How a nanobody meets an FMN reductase-like protein: mutations at the interface, worked one by one

The target is the NADPH-dependent FMN reductase-like domain-containing protein from Ligilactobacillus aviarius, and the binder is a 120-residue nanobody. Every structure and every binding effect here comes from computation, not measurement, and any of them may be mistaken. Residues are numbered sequentially along each chain as shown, not by an antibody scheme.

Target sequence: MPKIAVIYGSSRHNGTGDRVVNHFKKVASTIKDAEIKFLTVRDYDLPFFDDDVPLMVPDRQLTGNAQKWVEDVKDADGYLIITPEYNRSIPEVLKNGIDYLGYEIKGKPVKIVSYSINMAGGAKAATALVDMLHMLNAVALPTNTALSKAQEWLNADGSFNQDADGYKYNVETAQNAFQEIIYYANALKDSPYQK

Starting binder sequence: QVKLQQSGGGLVQPGGSLRLSCAASESISNADIVGWYRQAPGNQRELVATIFSSGIIIYADSVKGRFTISRDNAKNTVYLQMNNLEPGDTAVYYCNLLLRRSPAVAVLYWGQGTQVTVSS

Here is the predicted structure of the unmutated complex.
Amino acid sequence: MPKIAVIYGSSRHNGTGDRVVNHFKKVASTIKDAEIKFLTVRDYDLPFFDDDVPLMVPDRQLTGNAQKWVEDVKDADGYLIITPEYNRSIPEVLKNGIDYLGYEIKGKPVKIVSYSINMAGGAKAATALVDMLHMLNAVALPTNTALSKAQEWLNADGSFNQDADGYKYNVETAQNAFQEIIYYANALKDSPYQK
Amino acid sequence: QVKLQQSGGGLVQPGGSLRLSCAASESISNADIVGWYRQAPGNQRELVATIFSSGIIIYADSVKGRFTISRDNAKNTVYLQMNNLEPGDTAVYYCNLLLRRSPAVAVLYWGQGTQVTVSS
């Protein structure tokens, strides 16, 4: 069974992102084919990255919350990253978390789920994130999931608002995202590219 | 690792009752979600009942009024009371919980499954 880490990159509390994460938690509770854990980047309390040691050094040592973050990220076969769009990119807290990573995600698949309160669904943040994942030698999956106007069709607890137009388009969206990352995590776990 | 040990299944006649138990090896006080699911042969797994950390309880339409989910945090156990059982309730029943391990980390755990058979 693959280990899937869902990484939630918002710095805001009680916003649209919390609804999206709560929805993904509900959907995850229906998934038996993977070990699933949720990592909330802001709650690691990571200091701003300022390490002088190159991150790609295999035996680098971290301490405190940074070590815990990197170990938790490393202990997965695939990732589902949930991100809003802040100023056409990912949030500073998510970028800081990524800046602590070296090759811990190398060769592992990543599904990007972006969201926003508008029709764009955070697409620019998703595009920016693909480039960052390639730098870390991760396998960014070929399609991103964009959750447009998510505050309209998700209640605070992550349940659907079935009166909203967006509900009908998104009934299976989170389930499909999980099935996709589970498929690729299994495939790459069983047949890793190593050089 | 948290282990979920299930018990209480078996064979029962239509109209009968069973109580399923799901005992966790650790405290469940920090569970964001506790739930029961079922899977009949050849079918997709379906929700039976869920308790959210808010206290909200959701039941599948097919079991409303017949099944009751509950939790006993002192015993680290989740229950499913099943009344007026029908042949359509025949399935393997799974409990799960999404347990908050730290402020930053929540992990999903599954029970091993319990067979429930309702036969005439």
């Amino acid at each position: 069974m693959p280990k899937i880490a869902v990484i939630y990159g918002s710095s805001r509390h009680n916003g649209t992102g919390d609804r999206v994460v709560n929805h993904f938690k509900k959907v995850a509770s229906t998934i038996k084919d993977a070990e699933i854990k949720f990592l909330t980047v802001r709650d690691y309390d990571l200091p701003f990255f300022d390490d002088d040691v190159p991150l790609m050094v295999p035996d680098r040592q971290l301490t405190g919350n940074a070590q815990k973050w990197v170990e938790d990220v490393k202990d997965a076969d695939g990732y589902l990253i949930i991100t809003p769009e802040y100023n056409r990119s990912i949030p500073e807290v998510l970028k800081n978390g990524i800046d602590y990573l070296g090759y811990e995600i190398k060769g592992k698949p990543v599904k990007i789920v972006s969201y926003s309160i508008n029709m764009a669904g955070g697409a620019k943040a998703a595009t920016a994130l693909v480039d960052m994942l390639h730098m870390l030698n991760a396998v960014a999956l070929p399609t991103n999931t964009a959750l447009s106007k998510a505050q309209e069709w998700l209640n605070a607890d992550g349940s659907f608002n079935q009166d909203a137009d967006g509900y009908k388009y998104n009934v299976e969206t989170a389930q499909n995202a999980f099935q996709e990352i589970i498929y690729y995590a299994n495939a790459l776990k069983d047949s890793p590219y190593q050089k | 690792q948290v282990k979920l040990q299930q018990s209480g299944g078996g064979l029962v006649q239509p109209g009968g009752s069973l109580r399923l138990s799901c005992a966790a090896s650790e405290s469940i006080s920090n569970a964001d979600i506790v739930g029961w699911y079922r899977q009949a042969p050849g079918n997709q797994r379906e929700l039976v009942a869920t308790i959210f950390s808010s206290g909200i309880i959701i039941y599948a339409d097919s079991v409303k009024g017949r099944f009751t989910i509950s939790r006993d945090n002192a015993k680290n156990t989740v229950y499913l009371q099943m009344n007026n059982l029908e042949p359509g309730d025949t399935a393997v029943y799974y409990c799960n919980l999404l347990l908050r391990r730290s402020p930053a980390v929540a992990v999903l755990y599954w029970g091993q499954g319990t067979q429930v058979t309702v036969s005439s």

The starting design lays its CDR3 along a target strand. The backbones of binder A104, A106 and L108 hydrogen-bond to the backbones of target T40, F38 and I36, while the side chains of L98, V105 and V107 rest against target K25 and F38, L39, and K37 respectively. In CDR1, D32 forms a salt bridge with target K25, and I33 lies against target K25 and K26. CDR2 adds F52, against target K26. From the framework, Y37 and W110 cover target residues around S29 to K32, with R45 and Y94 near K32. This patch of the target is rich in lysine, with acidic D43, D72 and D157 towards its edges.

Does the D to K variant at position 32, in CDR1, weaken or strengthen the association of the binder with the target?

Weakens it, by a large predicted margin. D32 pairs with target K25 in the starting design; with K32 the model no longer settles on a reliable bound arrangement. The likely reason is charge: a lysine facing a lysine repels where an aspartate attracts. The starting design remains the running best.

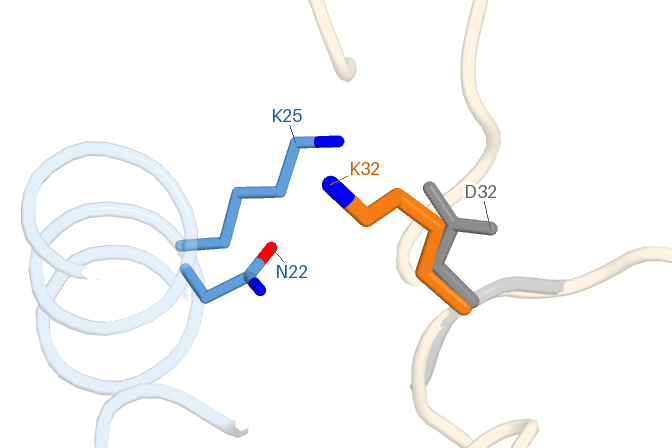
D to K at position 32, laid onto the earlier design's pose, with the old side chain in gray, the new one in orange and target residues N22 and K25 in blue. Throughout, dashed lines are the polar contacts of just the one model drawn; the discussion ignores those that don't recur across predictions.

Quick sanity check on I to H at position 56, in CDR2: gain, loss, or wash?

Wash, according to the prediction. I56 makes only slight contact with target D157, and H56 makes no lasting contact at all. With so little at stake in the original side chain, a flat result is unsurprising. The running best is unchanged.

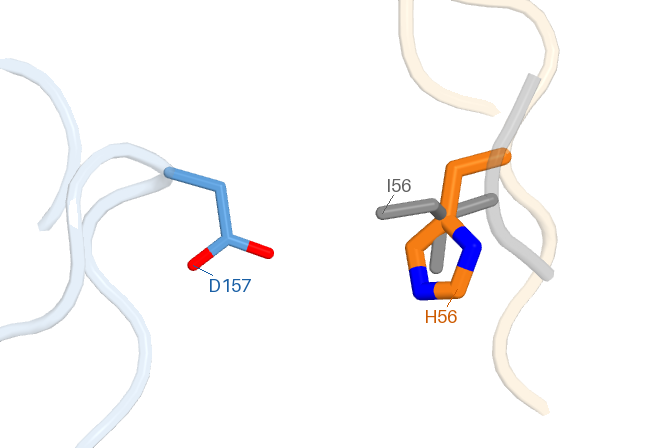
I to H at position 56, shown with target residue D157.

Rate P to K at position 103, in CDR3, as a modification to the binder's binding.

Neutral, most likely. P103 just grazes target D43, whereas K103 lies against D43 and forms a salt bridge with target D45. Opposite charges meet, yet no gain is predicted, and the contacts do not say what offsets the new bridge. The running best stays as it was.

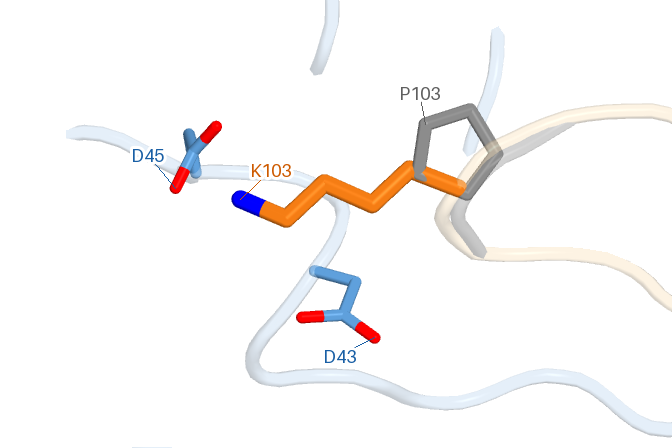
P to K at position 103, shown with target residues D43 and D45.

If V to F at position 107, in CDR3, went into the binder, would the complex with the target be more or less stable?

Much less stable, the model predicts. V107 sits against target K37; with F107 the bound arrangement becomes unreliable. Phenylalanine is considerably larger than valine, so lack of room is a plausible cause. The mutation is not carried forward.

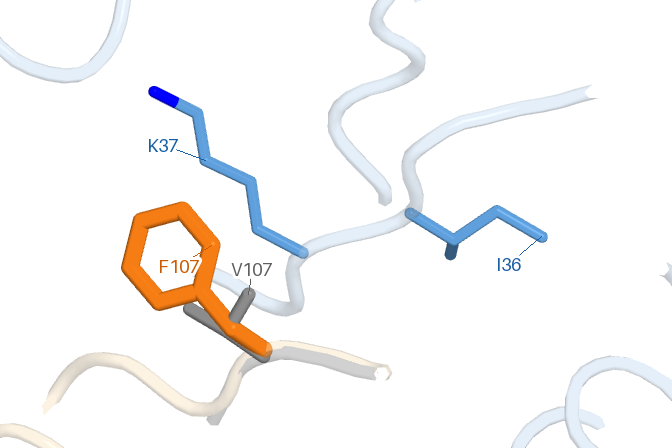
V to F at position 107, shown with target residues I36 and K37.

Thinking about A to S at position 106, in CDR3, for the binder. Worth it?

Not for binding; no change is expected. The backbone at position 106 hydrogen-bonds to the backbone of target F38, and it does so with either residue. Serine is only slightly larger than alanine, which probably explains why it is tolerated. The running best still has A106.

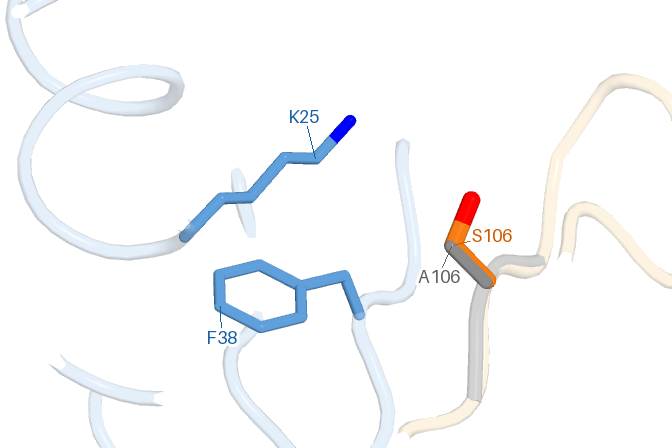
A to S at position 106, shown with target residues K25 and F38.

What verdict would you give the double variant L to H at position 98 and V to I at position 107, both in CDR3, for binding the target?

Unfavourable; predicted binding drops a long way. L98 rests on target K25 and F38, and V107 on target K37, but the variant gives no dependable placement for either new side chain. Histidine is more polar than leucine, which may suit the contact with F38 poorly. Still, the two mutations came together, so the loss cannot be assigned to one of them. Neither is kept.

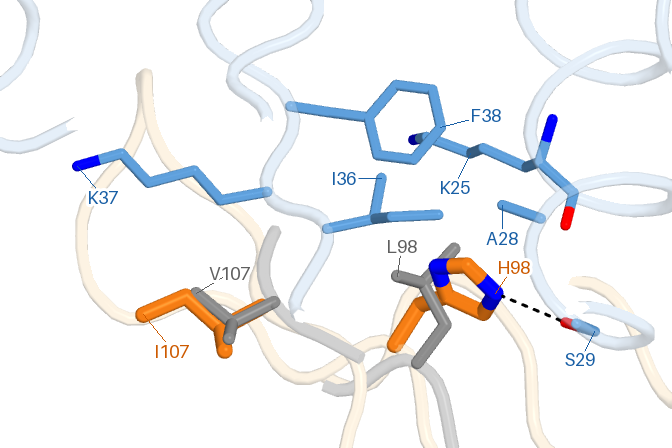
L to H at position 98 and V to I at position 107, shown with target residues K25, A28, S29, I36, K37 and F38.

Does the V to E variant at position 107 weaken or strengthen the association of the binder with the target?

Weakens it, the prediction says, though the complex still forms in the model. E107 stays against target K37, just as V107 does. An acid beside a lysine looks attractive on paper, but no salt bridge appears, and the contacts alone do not explain the loss. V107 stays in the running best.

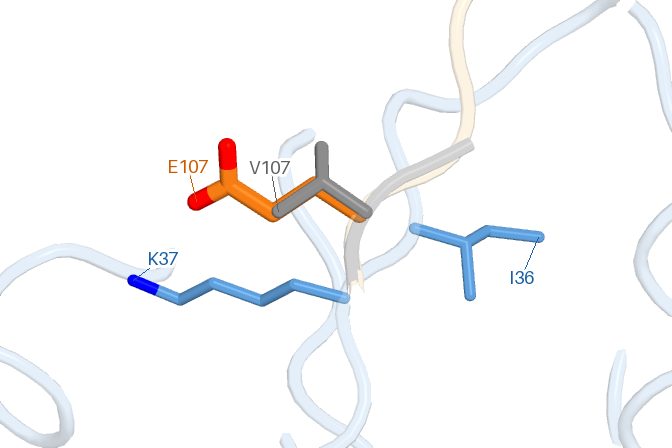
V to E at position 107, shown with target residues I36 and K37.

Quick sanity check on L to E at position 98 together with P to H at position 103, both in CDR3: gain, loss, or wash?

Loss, and a large one by prediction. L98 covers target K25 and F38, while P103 has only a light touch on target D43; the variant yields no trustworthy bound arrangement. Glutamate could appeal to K25, but its charge is a poor match for the aromatic F38, a possible reason for the fall. H103 was changed at the same time, so the blame stays shared. The running best is unchanged.

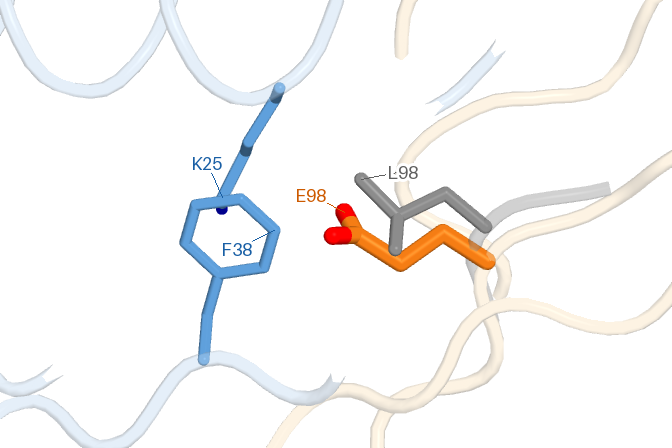
L to E at position 98, shown with target residues K25 and F38.

Rate A to P at position 104, in CDR3, as a modification to the binder's binding.

Harmful, most likely, and severely so. A104 hydrogen-bonds through its backbone to the backbone of target T40 and nestles against target D43 and Y44. With P104 the model finds no convincing way to dock. Proline is bulkier and more rigid than alanine, which probably disturbs this close fit. A104 is retained.

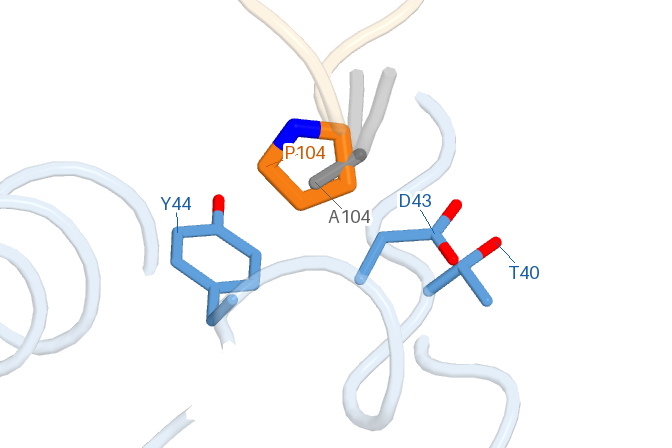
A to P at position 104, shown with target residues T40, D43 and Y44.

If S to Y at position 102, in CDR3, went into the binder, would the complex with the target be more or less stable?

Less stable, by prediction. S102 has a hydrogen bond to target K68. Y102 keeps that bond, adds another to target D72 and lies against K68 as well. The visible contacts improve while the predicted binding falls, so they do not account for the result; a cost of fitting the larger side chain is one possibility. The running best keeps S102.

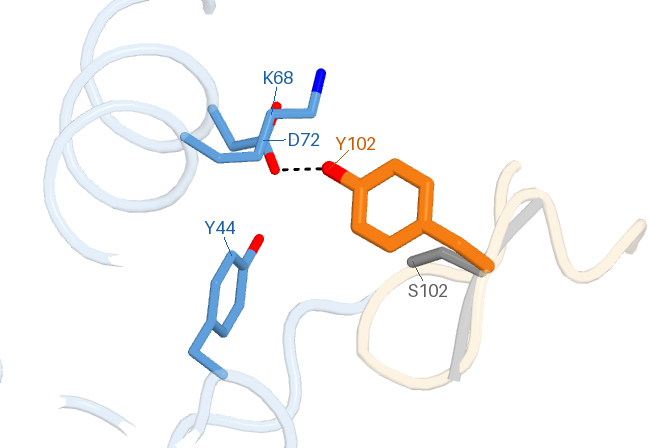
S to Y at position 102, shown with target residues Y44, K68 and D72.

Thinking about I to F at position 56, in CDR2, with A to G at position 106, in CDR3, for the binder. Worth it?

Probably not; binding is predicted to fall steeply. I56 brushes target D157, and A106 pairs by its backbone with target F38; the variant has no reliable bound arrangement. Glycine makes a backbone more flexible, which could loosen the CDR3 pairing, but F56 may contribute too, and nothing here separates them. Both mutations are dropped.

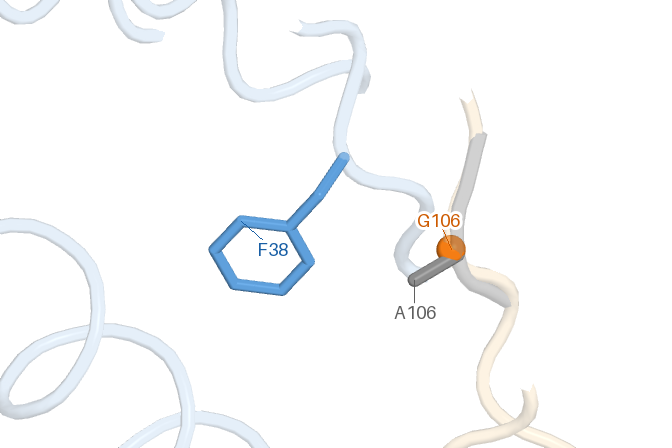
A to G at position 106, shown with target residue F38.

What verdict would you give A to L at position 104 for binding the target?

Unfavourable; predicted binding goes down sharply. A104 is a small residue held close to target T40, D43 and Y44, and with L104 the model loses any dependable arrangement. Leucine's extra bulk is the likely problem. The running best keeps its alanine.

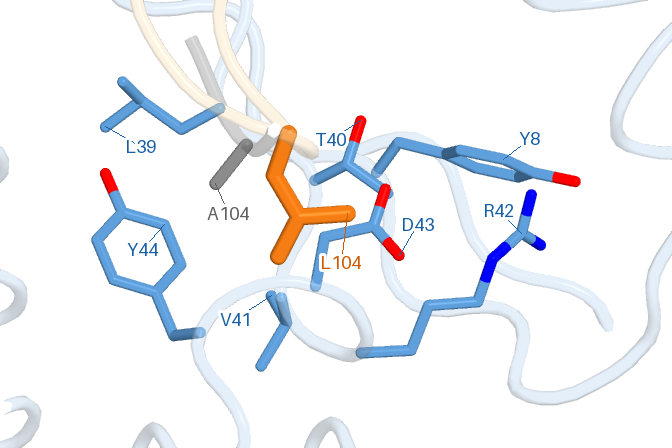
A to L at position 104, laid onto the earlier design's pose, with target residues Y8, L39, T40, V41, R42, D43 and Y44.

Does the I to D variant at position 58, in CDR2, weaken or strengthen the association of the binder with the target?

Strengthens it, the model predicts. Neither I58 nor D58 shows a lasting contact with the target here, so the contacts do not explain the gain. A negative charge facing a lysine-rich surface is a reasonable guess. D58 is carried forward into a new running best.

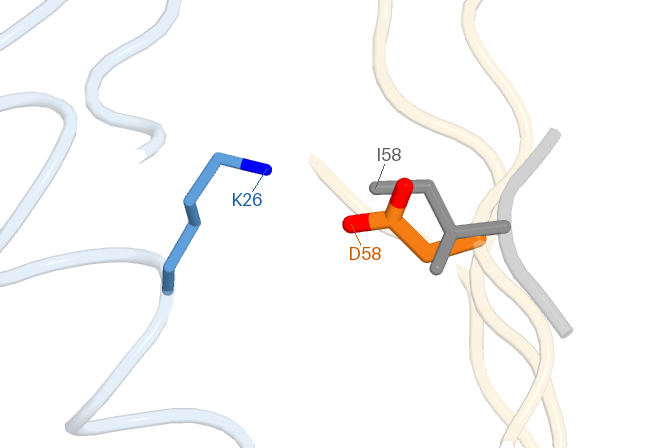
I to D at position 58, shown with target residue K26.

Quick sanity check on I to M at position 33, in CDR1, with L to P at position 108, in CDR3: gain, loss, or wash?

Loss, and a large one in the prediction. I33 touches target K25, K26 and S29, but M33 keeps only K25. L108 lies on target S29 and I36 and pairs with the I36 backbone; P108 keeps only the contact with I36. Elsewhere, N96 and W110 lose hydrogen bonds to the backbones of target S29 and I31, and V105 gains only a contact with Y44. Rigid proline may be upsetting the pairing, though the two mutations are not separated. The running best stays with I33 and L108.

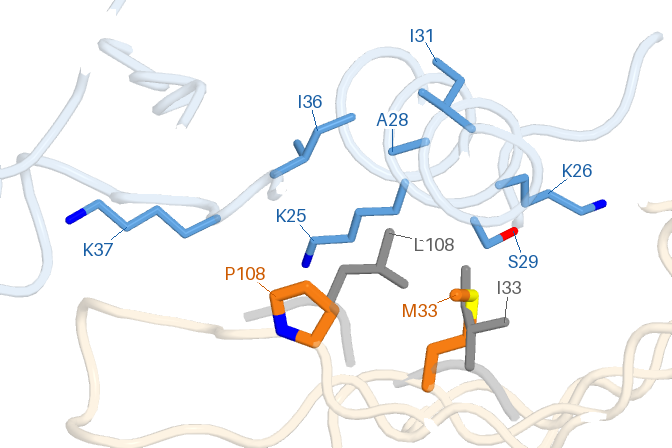
L to P at position 108 and I to M at position 33, shown with target residues K25, K26, A28, S29, I31, I36 and K37.

Rate F to L at position 52, in CDR2, as a modification to the binder's binding.

Beneficial, most likely. F52 lies against target K26; L52 keeps that contact and also reaches target D157. The smaller, non-aromatic side chain may simply fit better here. L52 joins D58 in the new running best.

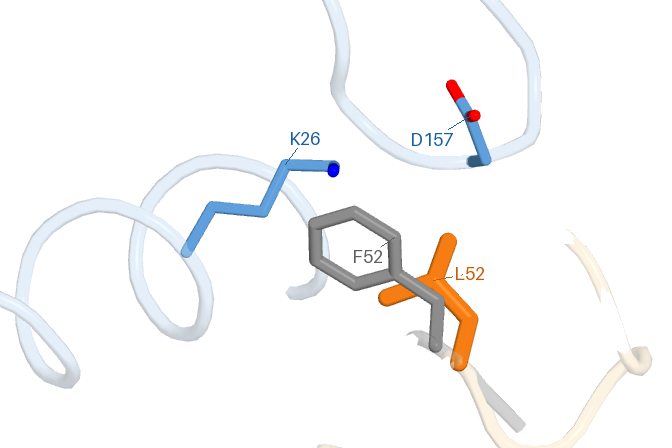
F to L at position 52, shown with target residues K26 and D157.

If I to V at position 33, in CDR1, and I to R at position 56, in CDR2, went into the binder, would the complex with the target be more or less stable?

More stable, by prediction. V33 touches target K25 but no longer K26, and R56 rests on target S159 where I56 met D157. Around them, binder R45 gains a salt bridge with target D33, while Y37 gives up its hydrogen bond and contact with S29 and meets K32 instead. The new salt bridge may help, but which mutation deserves credit is open. Both V33 and R56 are carried forward with L52 and D58.

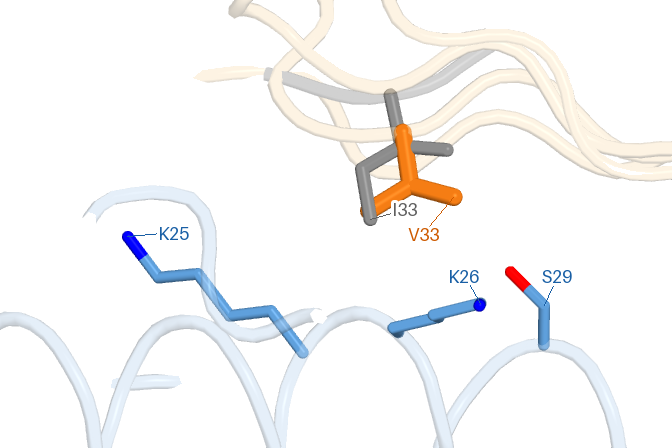
I to V at position 33, shown with target residues K25, K26 and S29.

Thinking about A to N at position 104 for the binder. Worth it?

Probably not; a large fall in binding is predicted. N104 keeps everything A104 has: the backbone bond with target T40 and the contacts with target D43 and Y44. The one recorded loss is nearby, where binder L108 comes away from target A28. That seems small for so large a fall, though asparagine's greater size may strain the fit. The running best keeps A104.

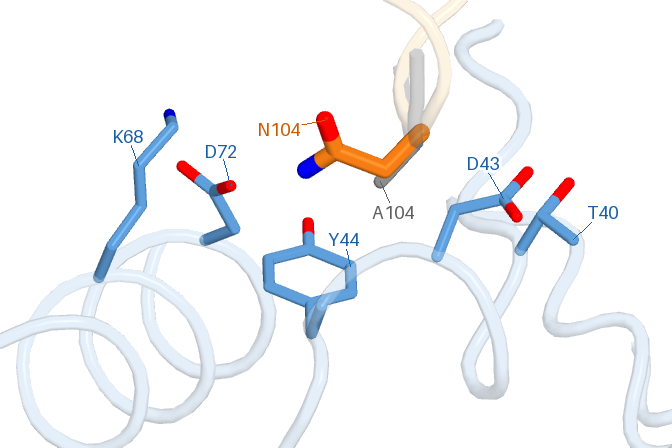
A to N at position 104, shown with target residues T40, D43, Y44, K68 and D72.

The overall best design is therefore the start with I33V, F52L, I56R and I58D, and it is predicted to bind far better than the start. In its modelled complex D58 does form a salt bridge, with target K26, and S54 hydrogen-bonds to target D157.

Final binder sequence: QVKLQQSGGGLVQPGGSLRLSCAASESISNADVVGWYRQAPGNQRELVATILSSGRIDYADSVKGRFTISRDNAKNTVYLQMNNLEPGDTAVYYCNLLLRRSPAVAVLYWGQGTQVTVSS

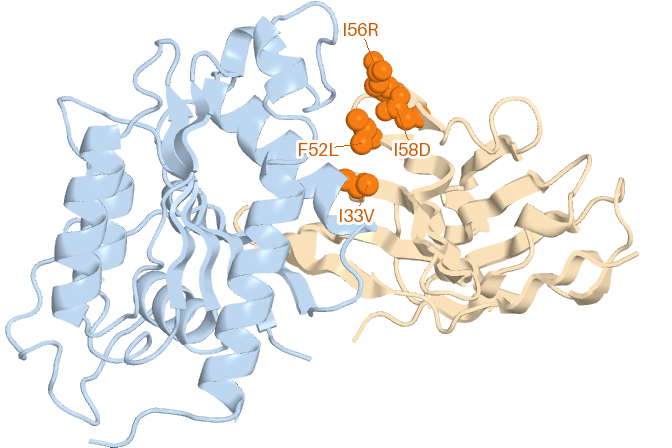
The whole final complex, with the target in pale blue, the binder in pale orange and the side chains that differ from the start as orange spheres.

What does this target want from a binder? The predictions favor a CDR3 that pairs, backbone to backbone, with the target strand from I36 to T40. Position 104 should stay alanine: proline, leucine and asparagine, all larger, each bring a large predicted loss. Position 106 accepts serine as well as alanine, while glycine is doubtful, having been tried only alongside F56. Valine is favored at 107, since phenylalanine and glutamate both do worse. Leucine looks right at 98 and 108, against target F38 and I36, but the evidence comes only from double variants.

Against the lysines, the predictions favor acids: D32 facing K25, where a lysine is badly tolerated, and D58 near K26. Leucine suits position 52, between K26 and D157. V33 and R56 are favored as a pair, with their separate shares unknown. Finally, extra contacts are no guarantee: K103 adds a salt bridge for no predicted gain, and Y102 adds contacts at a predicted loss. What to avoid, then, is bulk at 104, a positive charge at 32, and trust in a contact count alone.